Student: The starting design is an 85-residue minibinder against the CRISPR-associated endoribonuclease Cas2 from Syntrophoarchaeum. How does it sit?

Target: MKNDRLIFVAYDIKDDKIRTKVSRRLVYYGLVRVQFSLFRGYIPTKDKTILEEELRELVDESKDKIHIIELCKVCKDKIRTIGDVPPPTPQHLIV

Starting design: GELERLAARIVDHVGAIEALEYVERKLSEAIAEVAADGDNPDRDRRIRETEHLRAKFREIRESFEGSLAELRREYRELARRLAAQ

Structure prediction before any mutation:
Amino acid sequence: MKNDRLIFVAYDIKDDKIRTKVSRRLVYYGLVRVQFSLFRGYIPTKDKTILEEELRELVDESKDKIHIIELCKVCKDKIRTIGDVPPPTPQHLIV
Amino acid sequence: GELERLAARIVDHVGAIEALEYVERKLSEAIAEVAADGDNPDRDRRIRETEHLRAKFREIRESFEGSLAELRREYRELARRLAAQ
């Protein structure tokens, strides 16, 4: 676990079925949902590589957006705090 | 129906934006802490690295904000059409 990478995954996927598949793969790799379309967690580098390839195969790169951001070890204490504390959840819909 | 699907996406985008704002605030706090450590020879490099990371989160948040504006326009237009039936 000391060498695991802290990542955030954000996605904006139009197709409901593909979006569900993406979220299930993120859970499979042990990532924790922060919001509906935002996950975070620690992942071994090898698994991160596999996940990236799986997501590329699932999405339509012309329509969908997936962002994977890796936090470095240099910011260890602050990075750990961000990863451990979930952001607030949204309120009801306002249009 | 489609209206409910748009509403769910709008709620999801609002939540994602709030979460990204939180992350950006925590990174700004980290920058301030590193800046205050005047004896650290790596201070400037750590600031630049953390600023770069914050900019990545800001870019994603701005992308979600653009998509949210589009979803709201789509929601209002569809709601108007359904109300006219």
């Amino acid at each position: 676990m000391k060498n695991d990478r802290l990542i955030f995954v954000a996605y904006d996927i139009k197709d409901d079925k593909i979006r569900t598949k993406v979220s299930r793969r993120l859970v499979y790799y042990g990532l924790v949902r922060v919001q509906f379309s935002l996950f975070r967690g620690y992942i071994p580098t090898k698994d991160k590589t596999i996940l990236e390839e799986e997501l590329r195969e699932l999405v339509d790169e012309s329509k969908d957006k997936i962002h994977i951001i890796e936090l470095c070890k240099v910011c260890k204490d602050k990075i750990r705090t961000i990863g451990d504390v979930p952001p607030p959840t949204p309120q009801h819909l306002i249009v | 129906g489609e209206l409910e699907r748009l509403a769910a996406r709008i709620v999801d985008h609002v939540g994602a934006i709030e979460a990204l704002e939180y992350v950006e605030r925590k990174l700004s706090e980290a920058i301030a802490e590193v800046a205050a450590d005047g004896d650290n020879p790596d201070r400037d490099r750590r600031i630049r690295e953390t600023e770069h990371l914050r900019a990545k989160f800001r870019e994603i948040r701005e992308s979600f904000e653009g998509s949210l504006a589009e979803l709201r326009r789509e929601y209002r237009e569809l709601a108007r059409r359904l109300a006219a039936q």

Tutor: Two helices lie against the target. The first reaches target Asp12, Phe36, Lys78 and Ile82; the second covers strand residues including Phe8, Ala10 and Ile69. All structures and binding outcomes here are computed, and none has been measured.

Student: Does the binder outperform the start with alanine in place of Val14, arginine in place of Gly15 and tryptophan in place of Phe64?

Tutor: No, predicted binding is far worse. Trp64 keeps phenylalanine's contacts with target Ala10 and Ser37 and adds Tyr11 and Asp12. Ala14 reaches target Leu93, and Arg15 Pro87 and Pro88, while binder Arg72 and Tyr75 release the target's tail. These contacts don't explain so large a drop.

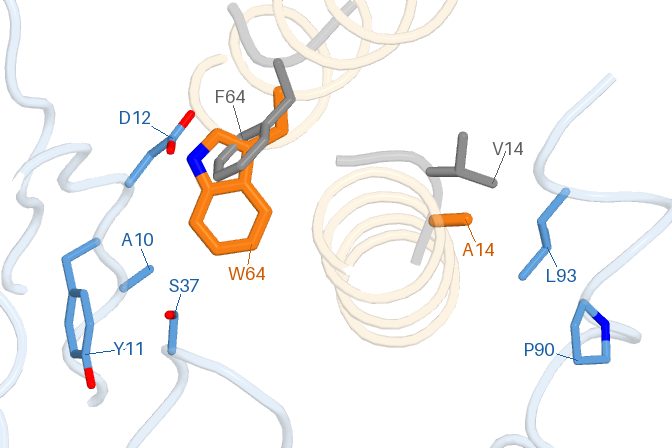
Tryptophan in place of Phe64 and alanine in place of Val14 near target Ala10, Ser37 and Leu93, with old side chains gray, new ones orange and target residues blue. The close-ups each come from a single predicted structure, whose polar contacts are dashed; the text goes by what most predictions agree on, which may be fewer bonds.

Student: True or false: threonine in place of Gly15 and Ala30, aspartate in place of Glu18 and lysine in place of Phe64 favor binding.

Tutor: False; they are predicted to disfavor it heavily. No reliable pose emerges. Burying a charge where Phe64 met target Ala10 may be costly.

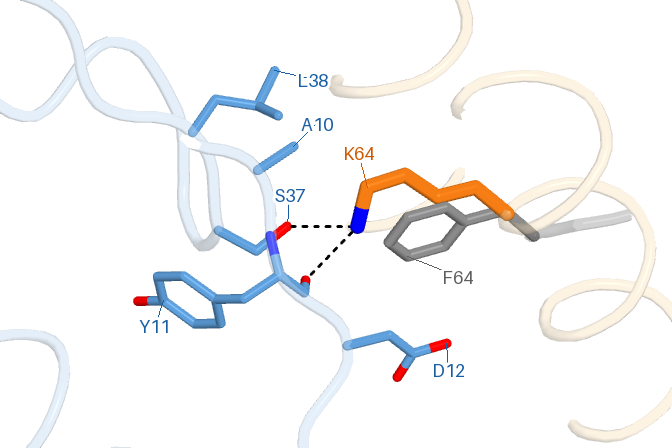
Lysine in place of Phe64, near target Ala10, Tyr11 and Ser37.

Student: Claim: arginine in place of His13, tryptophan in place of Tyr22 and glutamine in place of Lys26 leave binding about equal.

Tutor: False; predicted binding improves, making this the running best. Arg13 turns a hydrogen bond with target Asp12 into a salt bridge. Trp22 extends beyond target Val85 to Thr81, Ile82, Pro87 and Pro88. Gln26 hydrogen-bonds to target Lys78, which lysine would repel. Any of these could help.

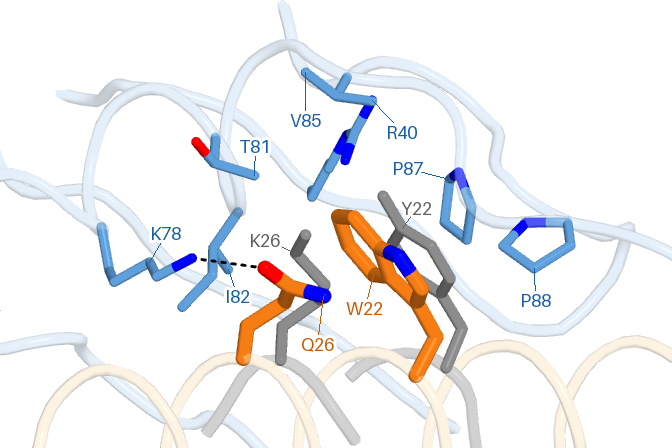
Tryptophan in place of Tyr22 and glutamine in place of Lys26, near target Lys78, Ile82 and Val85.

Student: Do asparagine in place of Leu53 and valine in place of Ile60 outperform the running best?

Tutor: Yes, in the predictions, and both carry forward. Leucine only rested against target Leu71; Asn53 also hydrogen-bonds to the backbone of Glu70 and Cys72, plausibly satisfying exposed polar groups. Val60 retains target His67 and Ile69.

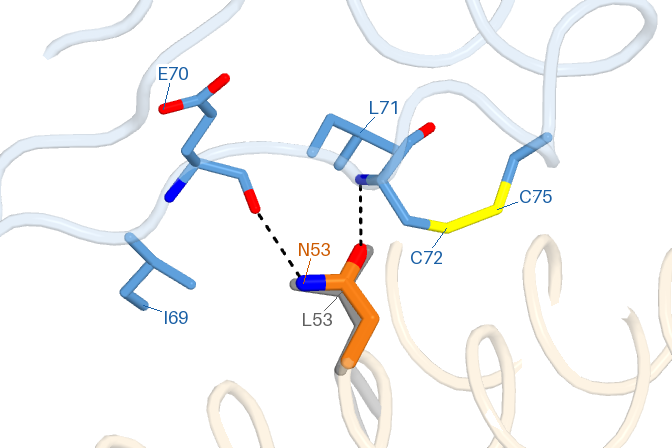
Asparagine in place of Leu53, near target Glu70, Leu71 and Cys72.

Student: True or false: glutamine in place of Leu20 and asparagine in place of Phe64 favor binding.

Tutor: False; the prediction is far worse, without a dependable pose. Leu20 covered target Leu38, and Phe64 covered Ala10 and Tyr11. Polar amides probably suit those surfaces poorly.

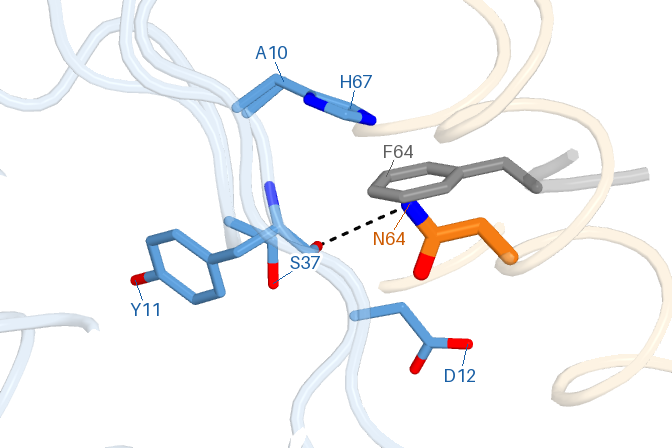
Asparagine in place of Phe64, near target Ala10 and Tyr11.

Student: Claim: methionine in place of Ile10, isoleucine in place of Asp12 and leucine in place of Glu49 make little difference.

Tutor: False; expected binding falls sharply, and the pose is uncertain. Ile10 touched target Val95, and Glu49 Val74. Binder Asp12 hydrogen-bonded to the backbone of target Phe36 and Ser37 and to the serine's side chain, which isoleucine's side chain cannot do.

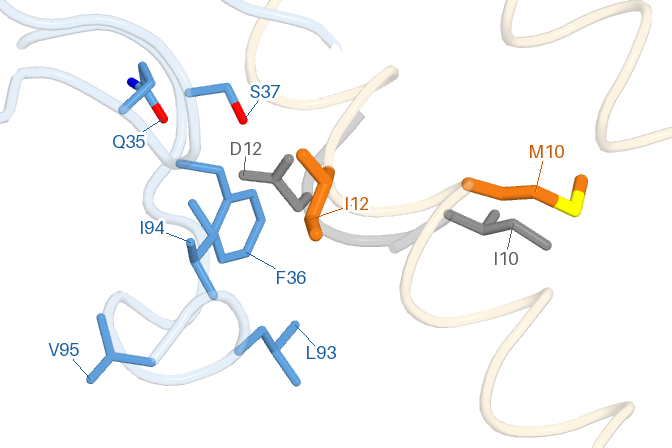
Isoleucine in place of Asp12 and methionine in place of Ile10, near target Phe36, Ser37 and Val95.

Student: Do proline in place of Val23, aspartate in place of Glu29 and glutamate in place of Ser63 beat the running best?

Tutor: No, the design is predicted to underperform. Pro23 keeps target Phe8, loses Ile82 and may strain the helix. The shorter Asp29 loses the salt bridge to target Lys78. Glu63 gains one to target Lys65, apparently without compensating.

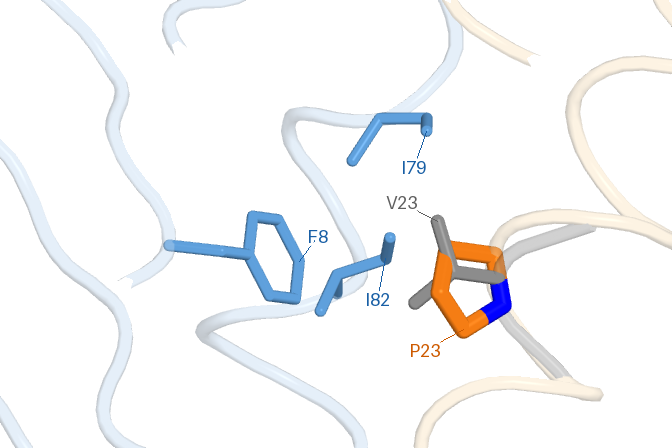
Proline in place of Val23, near target Phe8 and Ile82.

Student: True or false: leucine in place of Val23 and glutamate in place of Arg46 favor binding.

Tutor: False; modelled binding is about unchanged, so neither is kept. Leu23 also holds target Phe8 and loses Ile82, suggesting that loss is tolerable. Glu46 touches target Val74 as arginine did.

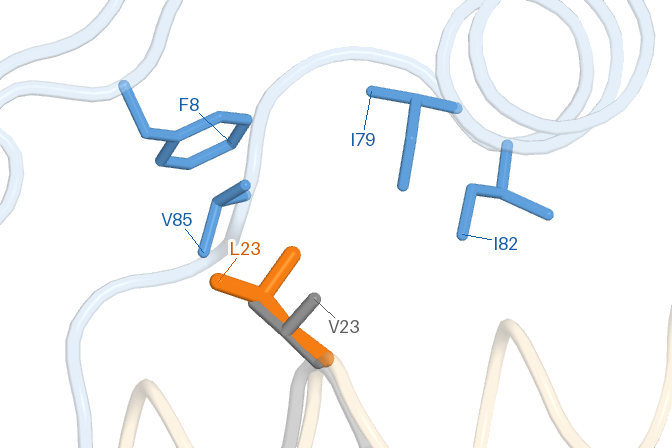
Leucine in place of Val23, near target Phe8 and Ile82.

Student: Claim: binding stays level with glutamate in place of Arg13, serine in place of Thr50, methionine in place of Phe57 and lysine in place of Arg72.

Tutor: False; it is predicted to be far weaker. Glu13 puts a like charge beside target Asp12, and binder Asp12 loses its hydrogen bonds. Ser50 and Lys72 only graze target Cys75 and Ile94, respectively. Met57 preserves phenylalanine's partners, so repulsion is a likelier suspect.

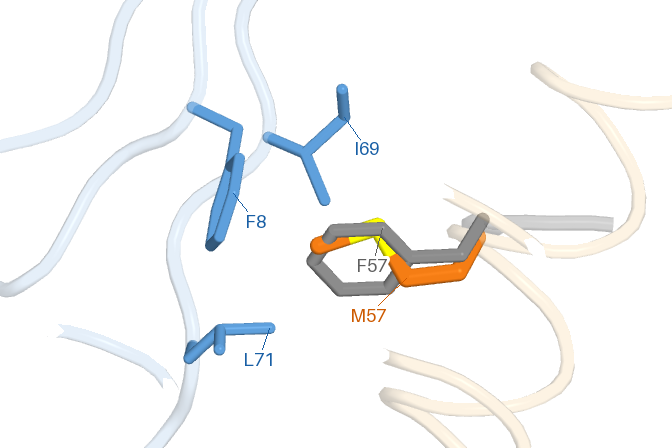
Methionine in place of Phe57, near target Phe8, Ile69 and Leu71.

Student: Is the design better with asparagine in place of Asp12, methionine in place of Arg46, leucine in place of Phe57 and phenylalanine in place of Tyr75?

Tutor: No, the prediction is much worse. Asn12 touches target Phe36 but lacks aspartate's hydrogen bonds, hinting that the carboxylate matters. Leu57 loses target Phe8 and Leu71, and Phe75 leaves Val95. Met46 stays on target Val74.

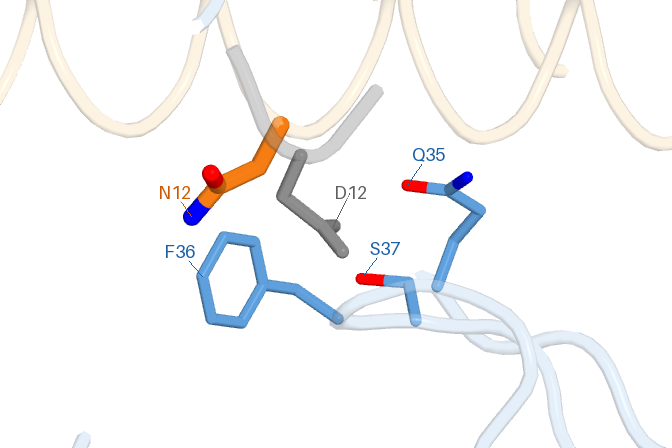
Asparagine in place of Asp12, near target Phe36 and Ser37.

Student: True or false: glutamate in place of Ile10, glycine in place of Ala16 and glutamine in place of Trp22 and Phe64 favor binding.

Tutor: False; computed binding worsens. The pose shifts, Glu10 leaves target Val95, and Gln22 abandons the patch around target Ile82. Gly16 hardly reaches target Gln35 or Leu38, and Gln64 only brushes Ala10 and Tyr11. Lost nonpolar packing is a plausible cause.

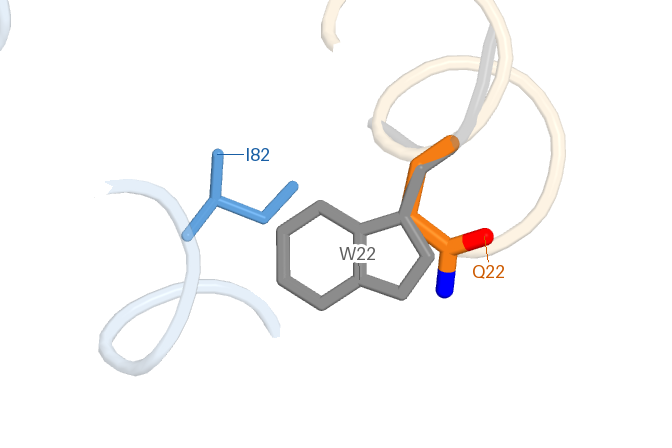
Glutamine in place of Trp22 near target Ile82, with the old binder overlaid on the new pose.

Student: Claim: methionine in place of Arg46, histidine in place of Asn53 and proline in place of Ser63 bind about as well as the running best.

Tutor: False; the design is expected to bind far worse. Met46 and His53 keep their predecessors' contacts, including the target backbone hydrogen bonds, and Ser63 scarcely touched the target. The contacts offer little explanation, though proline may disrupt the second helix.

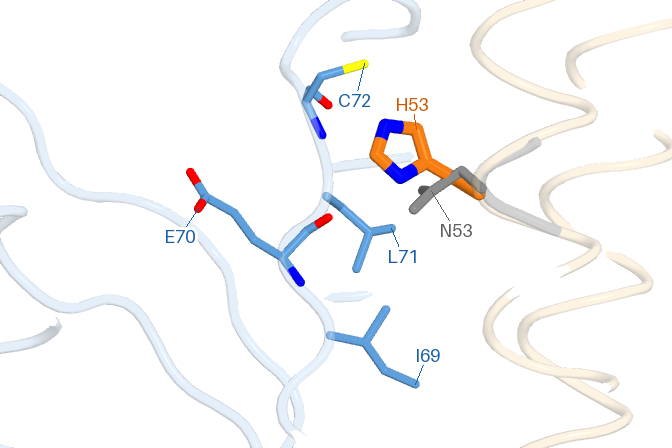
Histidine in place of Asn53, near target Glu70, Leu71 and Cys72.

Student: Do tyrosine in place of Arg13, valine in place of Ala16, leucine in place of Ala30 and glutamate in place of Arg46 outperform the running best?

Tutor: Yes, they are predicted to, and all carry forward. Tyr13 trades the salt bridge with target Asp12 for a hydrogen bond and packing. Val16 keeps target Gln35 and exchanges Leu38 for Ser37. Leu30 extends from target Lys78 to Val74 and Cys75, while Glu46 retains Val74. Fuller packing may explain the gain, but no substitution is isolated.

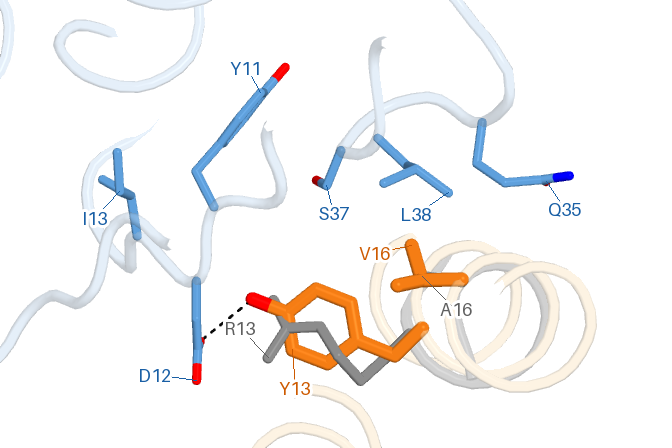
Tyrosine in place of Arg13 and valine in place of Ala16, near target Asp12, Gln35 and Ser37.

Student: True or false: isoleucine in place of Asp12, aspartate in place of Leu30 and phenylalanine in place of Glu46 favor binding.

Tutor: False; a large loss is predicted. Ile12 touches target Phe36 without the hydrogen bonds. Asp30 leaves target Val74 and Cys75 and sits near the like-charged Asp77. Either could hurt; Phe46 still meets target Val74.

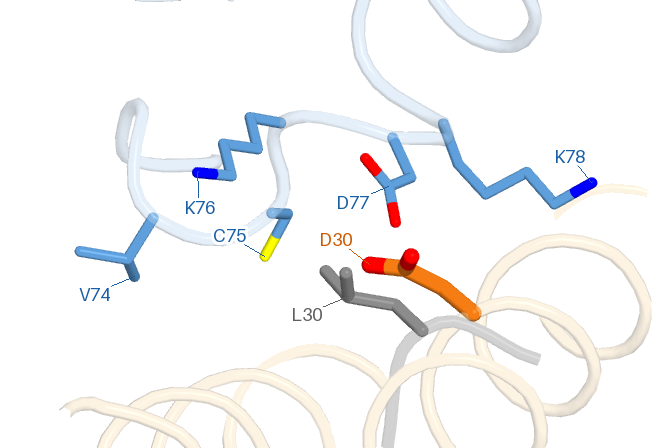
Aspartate in place of Leu30, near target Val74, Cys75 and Asp77.

Student: Claim: alanine in place of Leu27 and valine in place of Phe64 leave binding about equal.

Tutor: False; modelled binding is weaker. Ala27 loses target Cys75, and Val64 loses Ala10, Tyr11 and Asp12. Both remain nonpolar, so reach probably matters too.

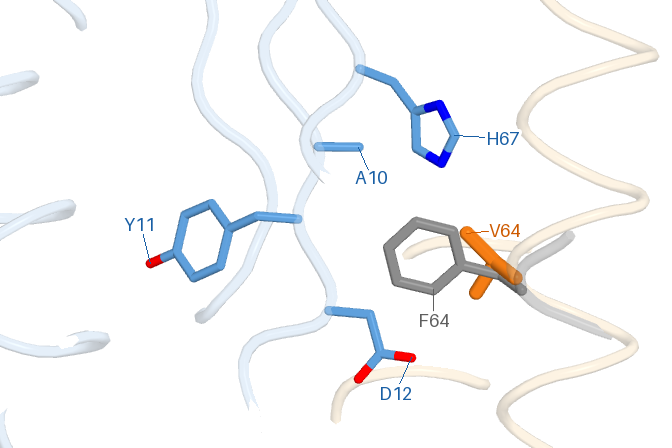
Valine in place of Phe64, near target Ala10, Tyr11 and Asp12.

Student: Do methionine in place of Arg9 and tryptophan in place of Tyr75 outperform the running best?

Tutor: No, predicted performance is on par, and neither is kept. Met9 rests on target Lys14, shedding both a salt bridge to Asp12 and a like-charge encounter with Arg19, which may cancel. Trp75 leaves target Leu93 and Val95, suggesting those tail contacts count for little.

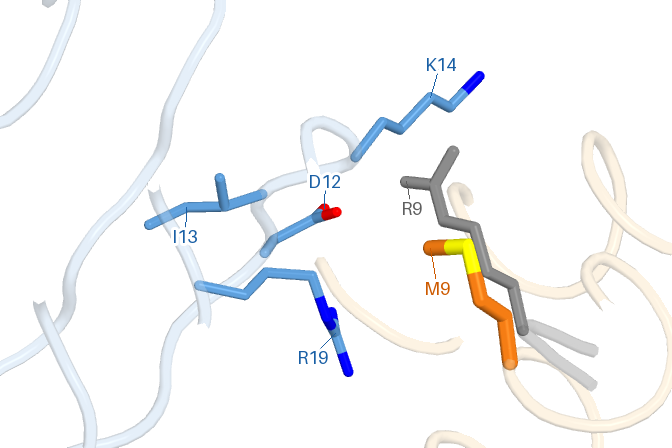
Methionine in place of Arg9, near target Asp12, Lys14 and Arg19.

Student: Which design is best overall?

Tutor: The one combining Tyr13, Val16, Trp22, Gln26, Leu30, Glu46, Asn53 and Val60. It has a confidently modelled interface and is predicted to bind far better than the start.

Final design: GELERLAARIVDYVGVIEALEWVERQLSELIAEVAADGDNPDRDREIRETEHNRAKFREVRESFEGSLAELRREYRELARRLAAQ

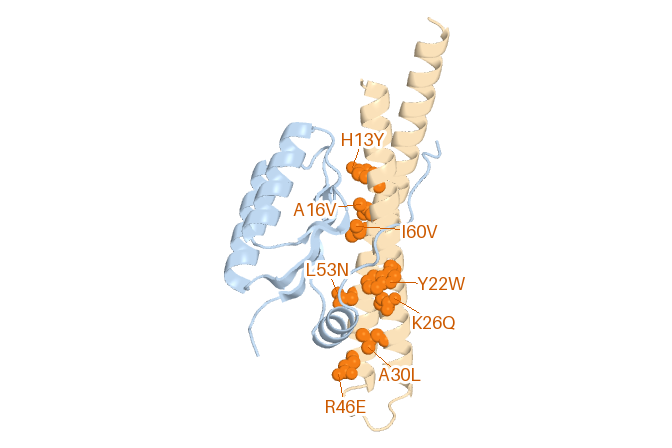
The final complex, with the target pale blue, the binder pale orange and side chains that differ from the start as orange spheres.

Student: What does this target want from a binder?

Tutor: Substitutions came in groups, so individual roles are inferences. The predictions favor binder Asp12 hydrogen-bonding to target Phe36 and Ser37, and Phe64 over target Ala10 and Tyr11; every design replacing either fares worse. They favor nonpolar bulk from Trp22 on target Ile82 and Val85, Leu27 and Leu30 around target Cys75, and Phe57 on target Phe8, Ile69 and Leu71. Hydrogen-bonding side chains suit binder position 13, facing target Asp12, and position 53, facing the backbone of target Glu70 and Cys72. Near target Lys78, they favor neutral Gln26 and acidic Glu29. They argue against acids at binder positions 13 and 30, prolines within the helices, and shrinking the large nonpolar side chains.